Designing an antibody Fv against the mercuric resistance operon regulatory protein

The surface this antibody covers on the mercuric resistance operon regulatory protein takes in the amino terminus, an exposed loop, helical stretches that mix polar and hydrophobic side chains, and a further loop rich in charges. Nothing here comes from an assay: the structures and all effects on binding are a model's predictions.

Target sequence: MKFRIGELADKCGVNKETIRYYERLGLIPEPERTEKGYRMYSQQTVDRLHFIKRMQELGFTLNEIDKLLGVVDRDEAKCRDMYDFTILKIEDIQRKIEDLKRIERMLMDLKERCPENKDIYECPIIETLMKK

Starting Fv: VH: EVQLVESGGGLVQPKGSLKLSCAASGFLFLFKSMNWVRQAPGKGLEWVARIQLFLFGGATYYADSVKDRFTISRDDSQSMLYLQMNNLKTEDTAMYYCVRENLRHTRRALMIYFAYWGQGTLVTVSA VL: DIQMTQSTSSLSASLGDRVTISCRASQDIWKELNWYQQKPDGTVKVLIYYASNLQSGVPSRFSGSGSGTDYSLTISNLEQEDIATYFCQQTEDEPWTFGGGTKLEIK

Predicted starting complex, target first:
């Protein structure tokens, strides 16, 4: 299945300028063109953009995402020179997991303290955290 | 060395269930999408199901002929691929192959192909 | 669903021959076409991906070509080990369908 750049932008929740930027960086390929010259993007490009967007939301830089895609795109991992990046990113991820676990415990405590109130939805702390 | 070893095939009656397993080794299983492909006796190859690598969302896809009856799943910590087959029919009789998908990125394309195949496990569905 | 047609189901040729196996898609598949070899013992391997890219370790006597709906696999200088069934596959749209196969025999 093929998509025009506008369809791709809509499916992935990014604007067309972002797609063009990722193309220039080599994060996604330049697509094939129709006889009229329109760029046509594949489902694999949709999946790749979803991955890039998801990883950016988790705090990965585009350079880090490019390195990670290099592992995905290869038949075998041979990235011994990525050792320091891997170690630092694991530590960063472990820290984020622990932070999220603390937040989860805090929310569970607030939920238990609010059940006897008539409306748990009126707890501003819960509303702020649950909507982000 | 990449290895894919299927197991769990056998003889089963119609409307029965069977779970296939595939043990993977020699590559980073977590970073590969995986597929099941089947071949009925004397027939050609038929794509059955696909599960994305975790980093791409882990989505599952099925051929219409098996949708809602088969469930593909994976255990990345054990490098295992599974196919749960329910409500089996005689037309499900086939050799089932565990298949490693490769994704190659070039400036011009994202290319998908089935780089490595297991030896297969035979499923026979007969009354 | 995209139907893949290999019009020749069986092919016989001599050692050293050049053989061409055809594959037609029911719609444009944008070169998202792979070729696989299945040996008589049932083992399968990829030969060509994305219409014309030769897989590492595959002999250069194998080549692929085509665009749009029409694709072909060419085997030059046929060898005894080339006895197999050859399948094309599209990956343009789900389900990722295979052609019916072309069985190659050497006389």
């Amino acid at each position: 299945m093929k998509f025009r750049i506008g369809e791709l932008a809509d499916k992935c929740g990014v604007n067309k300028e972002t797609i063009r930027y990722y193309e220039r960086l080599g994060l996604i390929p330049e697509p094939e063109r129709t006889e009229k010259g329109y760029r046509m993007y594949s489902q694999q490009t949709v999946d790749r953009l979803h991955f890039i967007k998801r990883m950016q939301e988790l705090g990965f830089t585009l350079n880090e995402i490019d390195k990670l895609l290099g592992v995905v795109d290869r038949d075998e991992a041979k990235c011994r020179d990525m050792y320091d990046f891997t170690i630092l990113k694991i530590e960063d991820i472990q820290r984020k997991i622990e932070d999220l676990k603390r937040i989860e415990r805090m929310l569970m405590d607030l939920k238990e303290r609010c059940p006897e109130n008539k409306d748990i939805y009126e707890c501003p702390i819960i509303e702020t955290l649950m909507k982000k | 060395e990449v290895q894919l070893v299927e197991s769990g095939g056998g003889l089963v009656q119609p409307k029965g269930s069977l779970k296939l397993s595939c043990a993977a080794s020699g590559f980073l299983f977590l970073f590969k999408s995986m597929n099941w492909v089947r071949q009925a006796p004397g027939k050609g190859l038929e794509w059955v199901a696909r599960i994305q690598l975790f980093l791409f969302g882990g989505a599952t896809y099925y051929a219409d002929s098996v949708k809602d009856r088969f469930t593909i799943s994976r255990d990345d910590s054990q490098s295992m691929l599974y196919l749960q087959m329910n409500n089996l029919k005689t037309e499900d009789t086939a050799m089932y192959y565990c298949v490693r998908e490769n994704l190659r990125h070039t400036r011009r394309a994202l290319m998908i192909y089935f780089a490595y195949w297991g030896q297969g496990t035979l499923v026979t569905v007969s009354a | 669903d995209i139907q893949m047609t290999q019009s020749t189901s069986s092919l016989s040729a001599s050692l050293g021959d050049r053989v061409t196996i055809s594959c037609r898609a029911s719609q444009d598949i944008w070169k998202e076409l792979n070729w696989y070899q299945q040996k008589p013992d049932g083992t399968v391997k990829v030969l060509i991906y994305y219409a014309s890219n030769l897989q590492s370790g595959v002999p250069s006597r194998f080549s692929g070509s085509g665009s749009g709906t029409d694709y072909s696999l060419t085997i030059s200088n046929l060898e005894q080990e080339d006895i197999a069934t050859y399948f094309c596959q599209q990956t343009e749209d789900e389900p990722w369908t295979f052609g019916g196969g072309t069985k190659l025999e050497i006389k």

Binder residues carry the label VH or VL, and residues without a chain label belong to the target. Numbering runs sequentially along each chain and follows no antibody convention. Each variant is made from, and compared with, the best design so far, called the reference. At first this is the starting Fv.

What does VH Leu28→Gly + VH Arg107→Lys do? It scores about level with the reference and is not kept. In CDR-H1, glycine gives up the leucine's contact with Ala77. In CDR-H3, lysine preserves the hydrogen bond to Glu30, which joins two backbones and so needs no particular side chain. The neighboring VH Arg108 loses its salt bridge to Glu30, with no evident net cost.

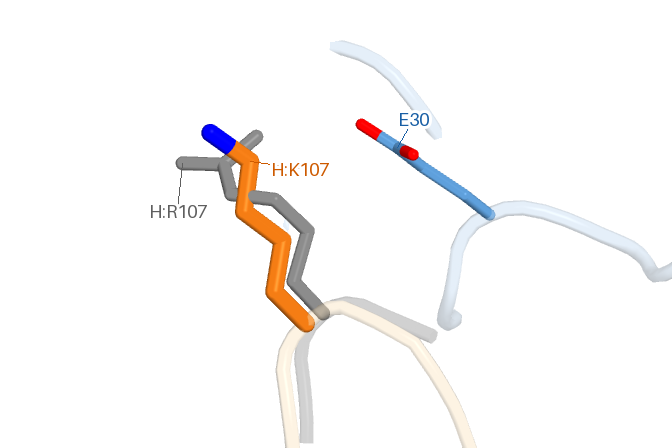
VH Arg107→Lys beside target Glu30, with the old side chain gray, the new one orange and the target blue, as in all close-ups. These views use one predicted model apiece and draw its polar contacts as dashes; some don't hold up in repeat predictions, and the text doesn't count them.

How does VH Ile112→Tyr fare in CDR-H3? Predicted binding is weaker, so isoleucine stays. Both side chains rest against Gln44, and the contacts do not explain the difference. The larger ring may simply be harder to accommodate.

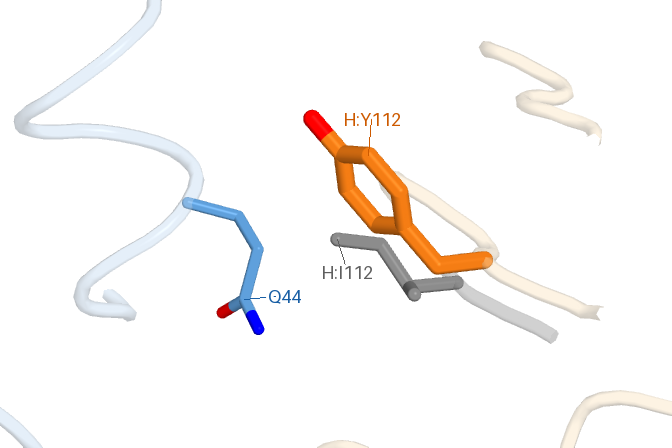
VH Ile112→Tyr next to target Gln44.

What follows from VH Phe31→Arg + VH Arg108→Leu? The result is a large predicted loss, and the reference stands. In the reference, the CDR-H1 phenylalanine lies against Leu68 and Val71, while the CDR-H3 arginine pairs with Glu30. The variant cannot be placed reliably on the target, so its contacts are unknown. Bringing a charge to a hydrophobic patch is a plausible cause, though the two substitutions cannot be separated.

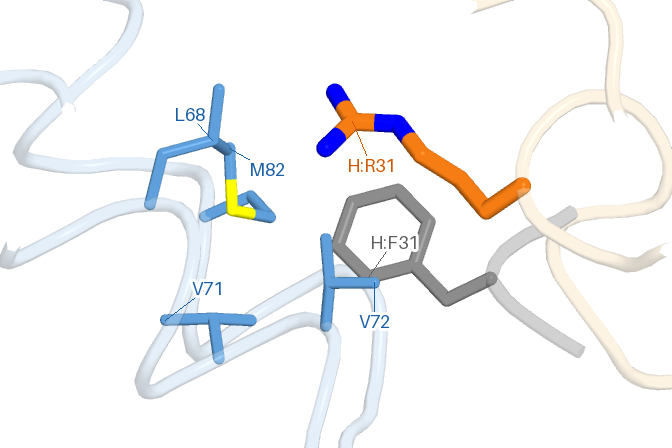
VH Phe31→Arg with target Leu68, Val71, Val72 and Met82.

What happens with VH Arg108→His alone? It scores above the reference and is carried forward. The salt bridge to Glu30 gives way to a hydrogen bond with that residue's backbone, and the histidine also packs against target Glu32. A compact ring that can both pack and hydrogen-bond seems to suit this loop better than a flexible, charged side chain.

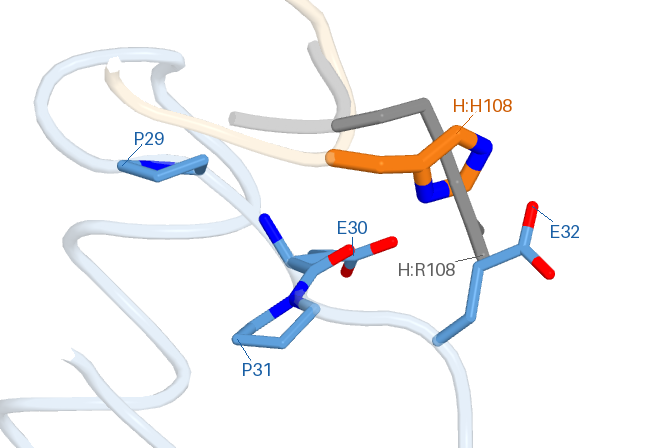
VH Arg108→His along the target loop from Pro29 to Glu32.

Where does VH Phe56→Ile + VH Leu110→Asp land? It is inferior by the score and is set aside. In CDR-H2, isoleucine keeps the contact with Phe51 but exchanges Leu69 for Asp47. In CDR-H3, leucine spans Pro29, Gln44, Thr45 and Arg48, whereas aspartate touches only Pro29 and forms no salt bridge with Arg48. VH Leu53 also loses its packing against Val72. Reduced nonpolar contact in either loop could account for the result.

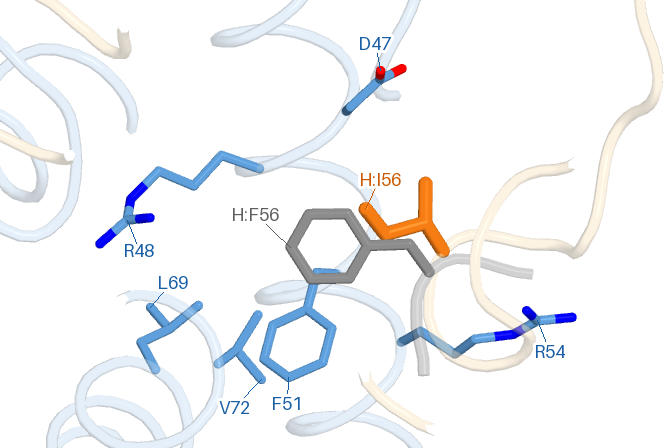
VH Phe56→Ile near target Asp47, Phe51 and Leu69.

What comes of VH His105→Lys + VH Leu110→Phe? Predicted binding is stronger, and this variant becomes the reference. The histidine's hydrogen bonds to Arg48 and Asp73 disappear along with much of its packing; lysine keeps Pro29 and bonds to the backbone of Gly26. Phenylalanine meets the same residues as leucine: Pro29, Gln44, Thr45 and Arg48. Its broad ring may fill that site more completely, but neither substitution can be credited alone.

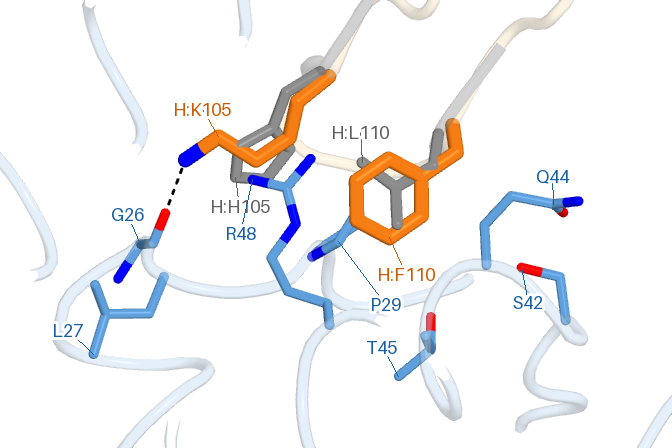
VH His105→Lys + VH Leu110→Phe with target Gly26, Pro29, Gln44, Thr45 and Arg48.

How does VH Phe110→Asn compare? It scores below the reference, which keeps its phenylalanine. Asparagine still touches Pro29 and Gln44 and adds hydrogen bonds to Ser42 and Thr45, but it no longer packs against Thr45 or Arg48. Such bonds replace ones already made with water, and here they apparently do not repay the loss of the ring.

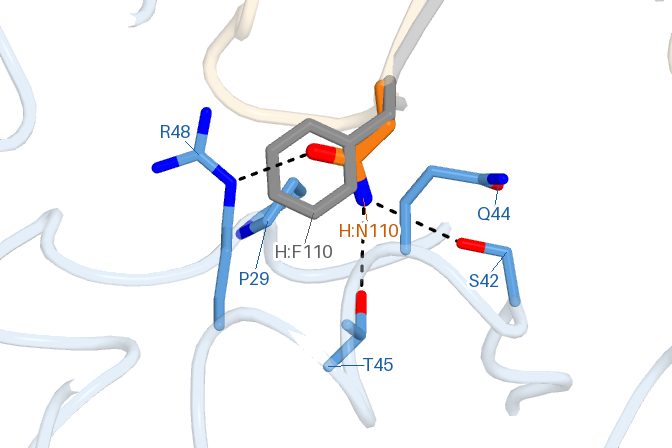
VH Phe110→Asn among target Pro29, Ser42, Gln44, Thr45 and Arg48.

What is the effect of VH Leu103→Lys + VL Glu32→Arg? Predicted binding is much weaker, and neither substitution is retained. The CDR-H3 leucine only grazes Gln44, Arg48 and Asp73, and lysine there gains a hydrogen bond to Gln44. In CDR-L1, however, a salt bridge with Lys2 turns into two positive charges close together. VL Trp30 also loses contact with Lys2, and VH Arg100 shifts its salt bridge from Asp75 to Glu76. The charge reversal is the likelier cause, although it is not tested alone.

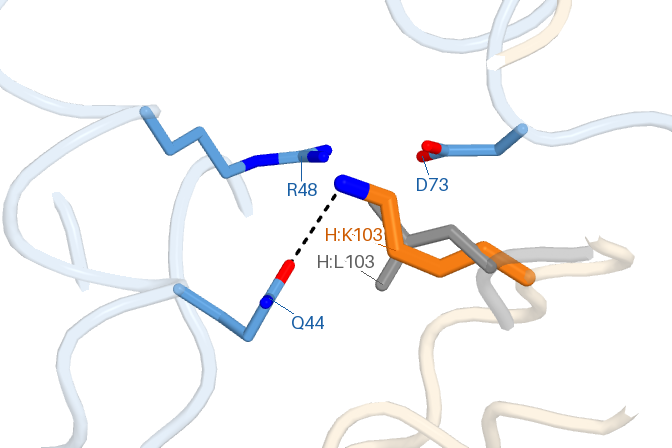
VH Leu103→Lys near target Gln44, Arg48 and Asp73.

What does VH Phe110→Gln bring? It brings a predicted loss, leaving the reference unchanged. Glutamine lies against Pro29 and Gln44 and hydrogen-bonds to Thr45, but lacks the ring's packing against Thr45 and Arg48. VH Lys105 also comes close to the like charge of Arg48, and VH Lys32 loses its bond to the Val72 backbone. As with asparagine, an amide seems a poor substitute for a broad nonpolar surface.

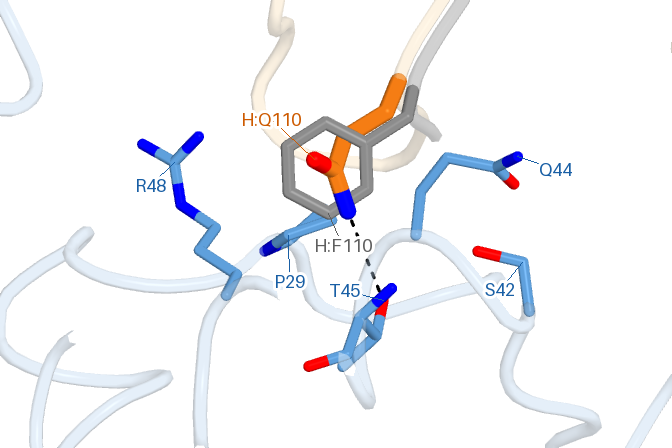
VH Phe110→Gln with target Pro29, Gln44, Thr45 and Arg48.

How does the design respond to VL Asp93→Glu? Predicted binding is essentially unchanged, and aspartate is retained. Either acid in this CDR-L3 position merely brushes Met1, so a longer side chain of the same charge probably has little to act on.

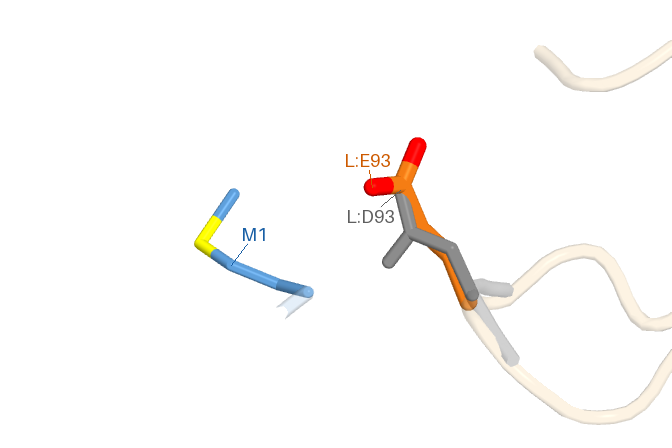
VL Asp93→Glu beside target Met1.

What about VH Phe56→Trp? It roughly ties with the reference and is not adopted. Tryptophan preserves the contacts with Arg48, Phe51 and Leu69 and reaches Asp47 as well. The site appears to have room for a larger aromatic group without rewarding the extra size.

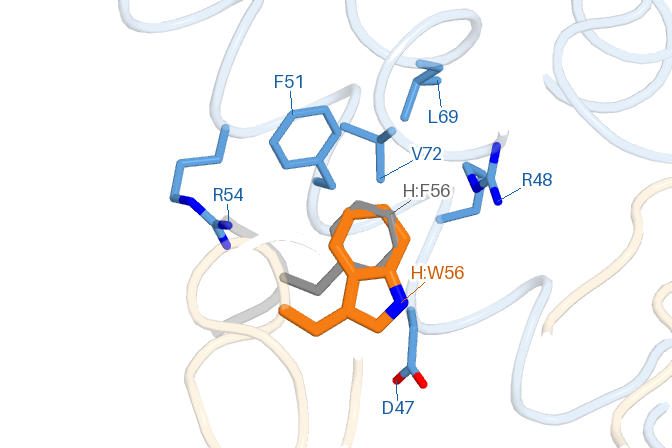
VH Phe56→Trp with target Asp47, Arg48, Phe51 and Leu69.

How does VH Leu53→Thr + VH Phe110→Val turn out? The pair is inferior by the score, so the reference holds. The CDR-H2 leucine has only a glancing contact with Val72, and threonine makes no lasting contact at all. Valine reaches Pro29 and Gln44 but falls short of Thr45 and Arg48. That shrinkage is the more obvious suspect, though the threonine may contribute.

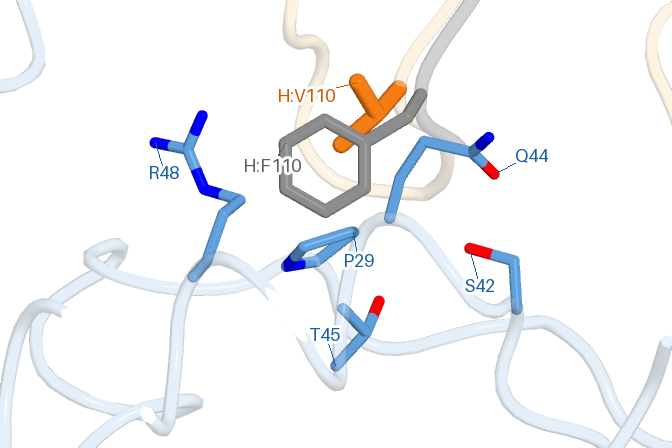
VH Phe110→Val amid target Pro29, Gln44, Thr45 and Arg48.

What results from VH Lys105→Tyr + VH Phe110→Val? This variant scores below the reference and is dropped. Tyrosine rests against Pro29, Arg48 and Asp73 but lacks the lysine's bond to the Gly26 backbone. Valine again leaves Thr45 and Arg48 behind, and CDR-H1 loses contacts with Val71 and Val72. Two predicted losses sharing valine suggest that it is too small, without isolating its effect.

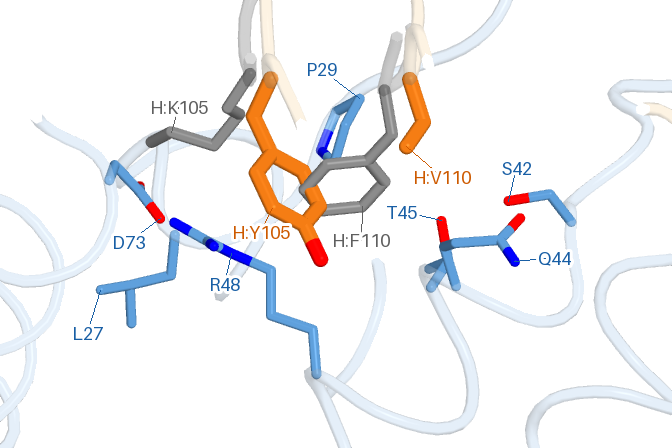
VH Lys105→Tyr + VH Phe110→Val with target Pro29, Gln44, Thr45, Arg48 and Asp73.

Where does VH Leu55→Ile + VH Lys105→Glu leave the design? Its predicted binding is weaker, and both substitutions are discarded. Isoleucine still meets Phe51, but the backbone at this CDR-H2 position no longer bonds to Arg54. Glutamate keeps Pro29 and trades the Gly26 bond for a salt bridge with Arg48, which also places it near the negative Asp73. With both charges nearby on the target, repulsion may offset the new attraction.

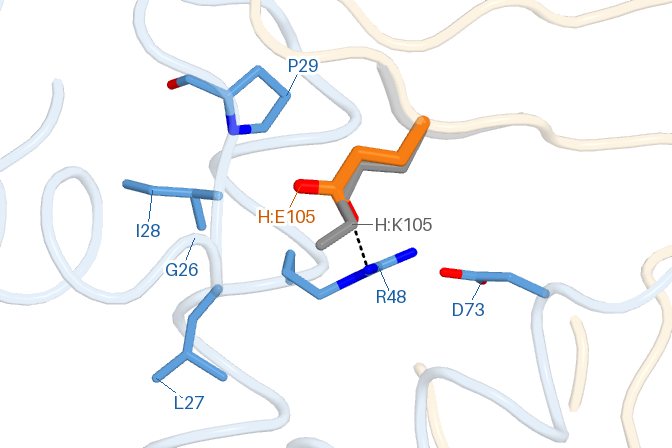
VH Lys105→Glu near target Gly26, Pro29, Arg48 and Asp73.

What does VL Trp30→Lys do in CDR-L1? It scores far below the reference, so tryptophan remains. The indole lies against Lys2, Thr34 and Met40, whereas lysine only skims target Glu32. VL Glu92 also loses its hydrogen bonds and packing with Met1. This single substitution suggests that the tryptophan both covers its own patch and helps hold the light chain against the target's amino terminus.

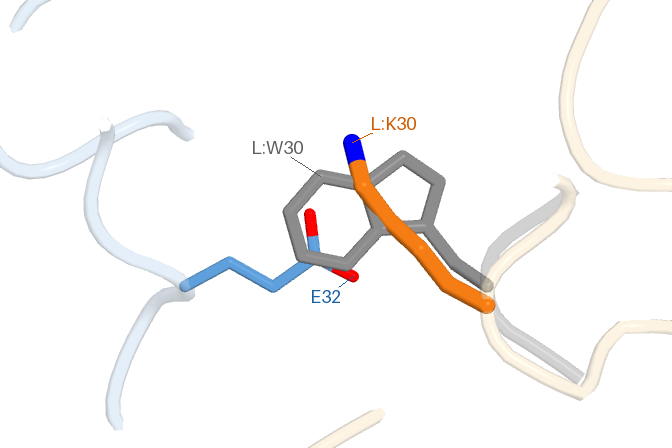
VL Trp30→Lys near target Glu32, with the old binder overlaid on the new pose.

How does VH Phe56→Tyr + VH Ile112→Leu fare? It yields a predicted gain and becomes the reference. Tyrosine keeps Phe51, exchanges Leu69 for Asp47, and hydrogen-bonds to Arg48, which phenylalanine only packs against. Leucine touches Gln44 as isoleucine does, and VH Leu103 now settles against Gln44 too. A ring with a hydroxyl plausibly suits this partly charged helical surface, though better packing around Gln44 could matter as much.

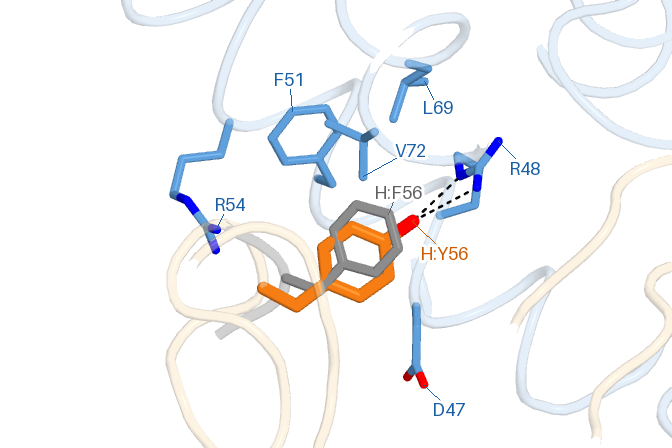
VH Phe56→Tyr with target Asp47, Arg48, Phe51 and Leu69.

What happens with VH Asn102→His + VH Phe110→Ser? The variant is far inferior by the score, and the reference stays. In CDR-H3, histidine replaces a hydrogen bond to Asp75 with packing against Arg74 and Asp75. Serine scarcely reaches Pro29 and Gln44, leaving the phenylalanine's site largely empty. The hydrogen bonds from VH Tyr56 to Arg48 and from the VH Leu55 backbone to Arg54 also vanish, suggesting that the pair disturbs the fit beyond its own loop.

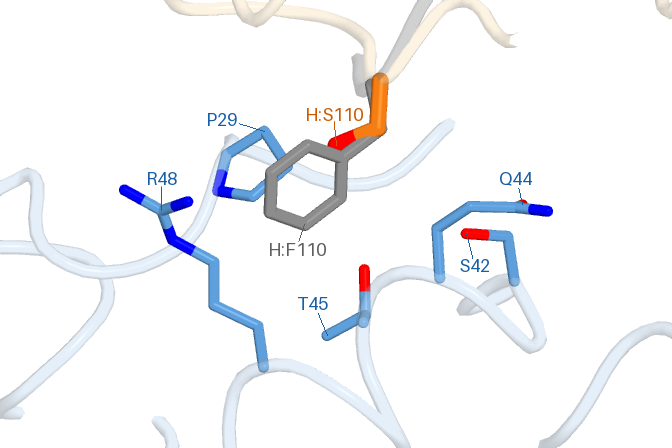
VH Phe110→Ser with target Pro29, Gln44, Thr45 and Arg48.

The best design overall carries VH Phe56→Tyr + VH His105→Lys + VH Arg108→His + VH Leu110→Phe + VH Ile112→Leu, with VL unchanged. It scores far above the starting Fv, and its interface is predicted with confidence.

Final Fv: VH: EVQLVESGGGLVQPKGSLKLSCAASGFLFLFKSMNWVRQAPGKGLEWVARIQLFLYGGATYYADSVKDRFTISRDDSQSMLYLQMNNLKTEDTAMYYCVRENLRKTRHAFMLYFAYWGQGTLVTVSA VL: DIQMTQSTSSLSASLGDRVTISCRASQDIWKELNWYQQKPDGTVKVLIYYASNLQSGVPSRFSGSGSGTDYSLTISNLEQEDIATYFCQQTEDEPWTFGGGTKLEIK

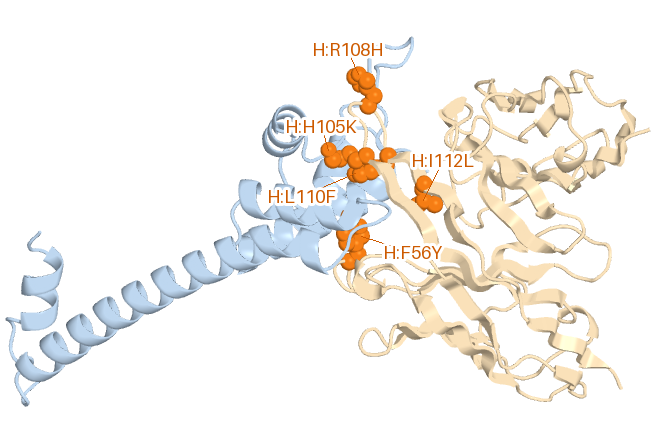
The whole final complex, with the target pale blue, the binder pale orange and the side chains that differ from the start as orange spheres.

The predictions favor large aromatic side chains at two main anchors: VH Phe110 against Pro29, Gln44, Thr45 and Arg48, and VL Trp30 against Lys2, Thr34 and Met40. VH Phe31, on the hydrophobic patch of Val71, Val72 and Met82, is probably a third, though the evidence comes from a paired change. At VH 56, phenylalanine and tryptophan score alike, while tyrosine is favored together with leucine at VH 112.

Around these anchors, the favored polar groups match their local partners. VH His108 bonds to the backbone of Glu30, and VH Lys105, introduced with VH Phe110, bonds to that of Gly26. The acidic VL Glu32 and VL Glu92 pair with Lys2, while VH Arg100, VH Asn102 and VH Tyr116 gather around Asp75.

The predictions argue against small or polar side chains at VH 110, even when they add hydrogen bonds, and against tyrosine at VH 112 or lysine at VL 30. Paired changes also caution against a positive charge at VH 31 or VL 32 and a negative one at VH 105. What they favor on this target is broad aromatic packing, supported by hydrogen bonds to its loop backbones and by opposite charges facing Lys2 and Asp75.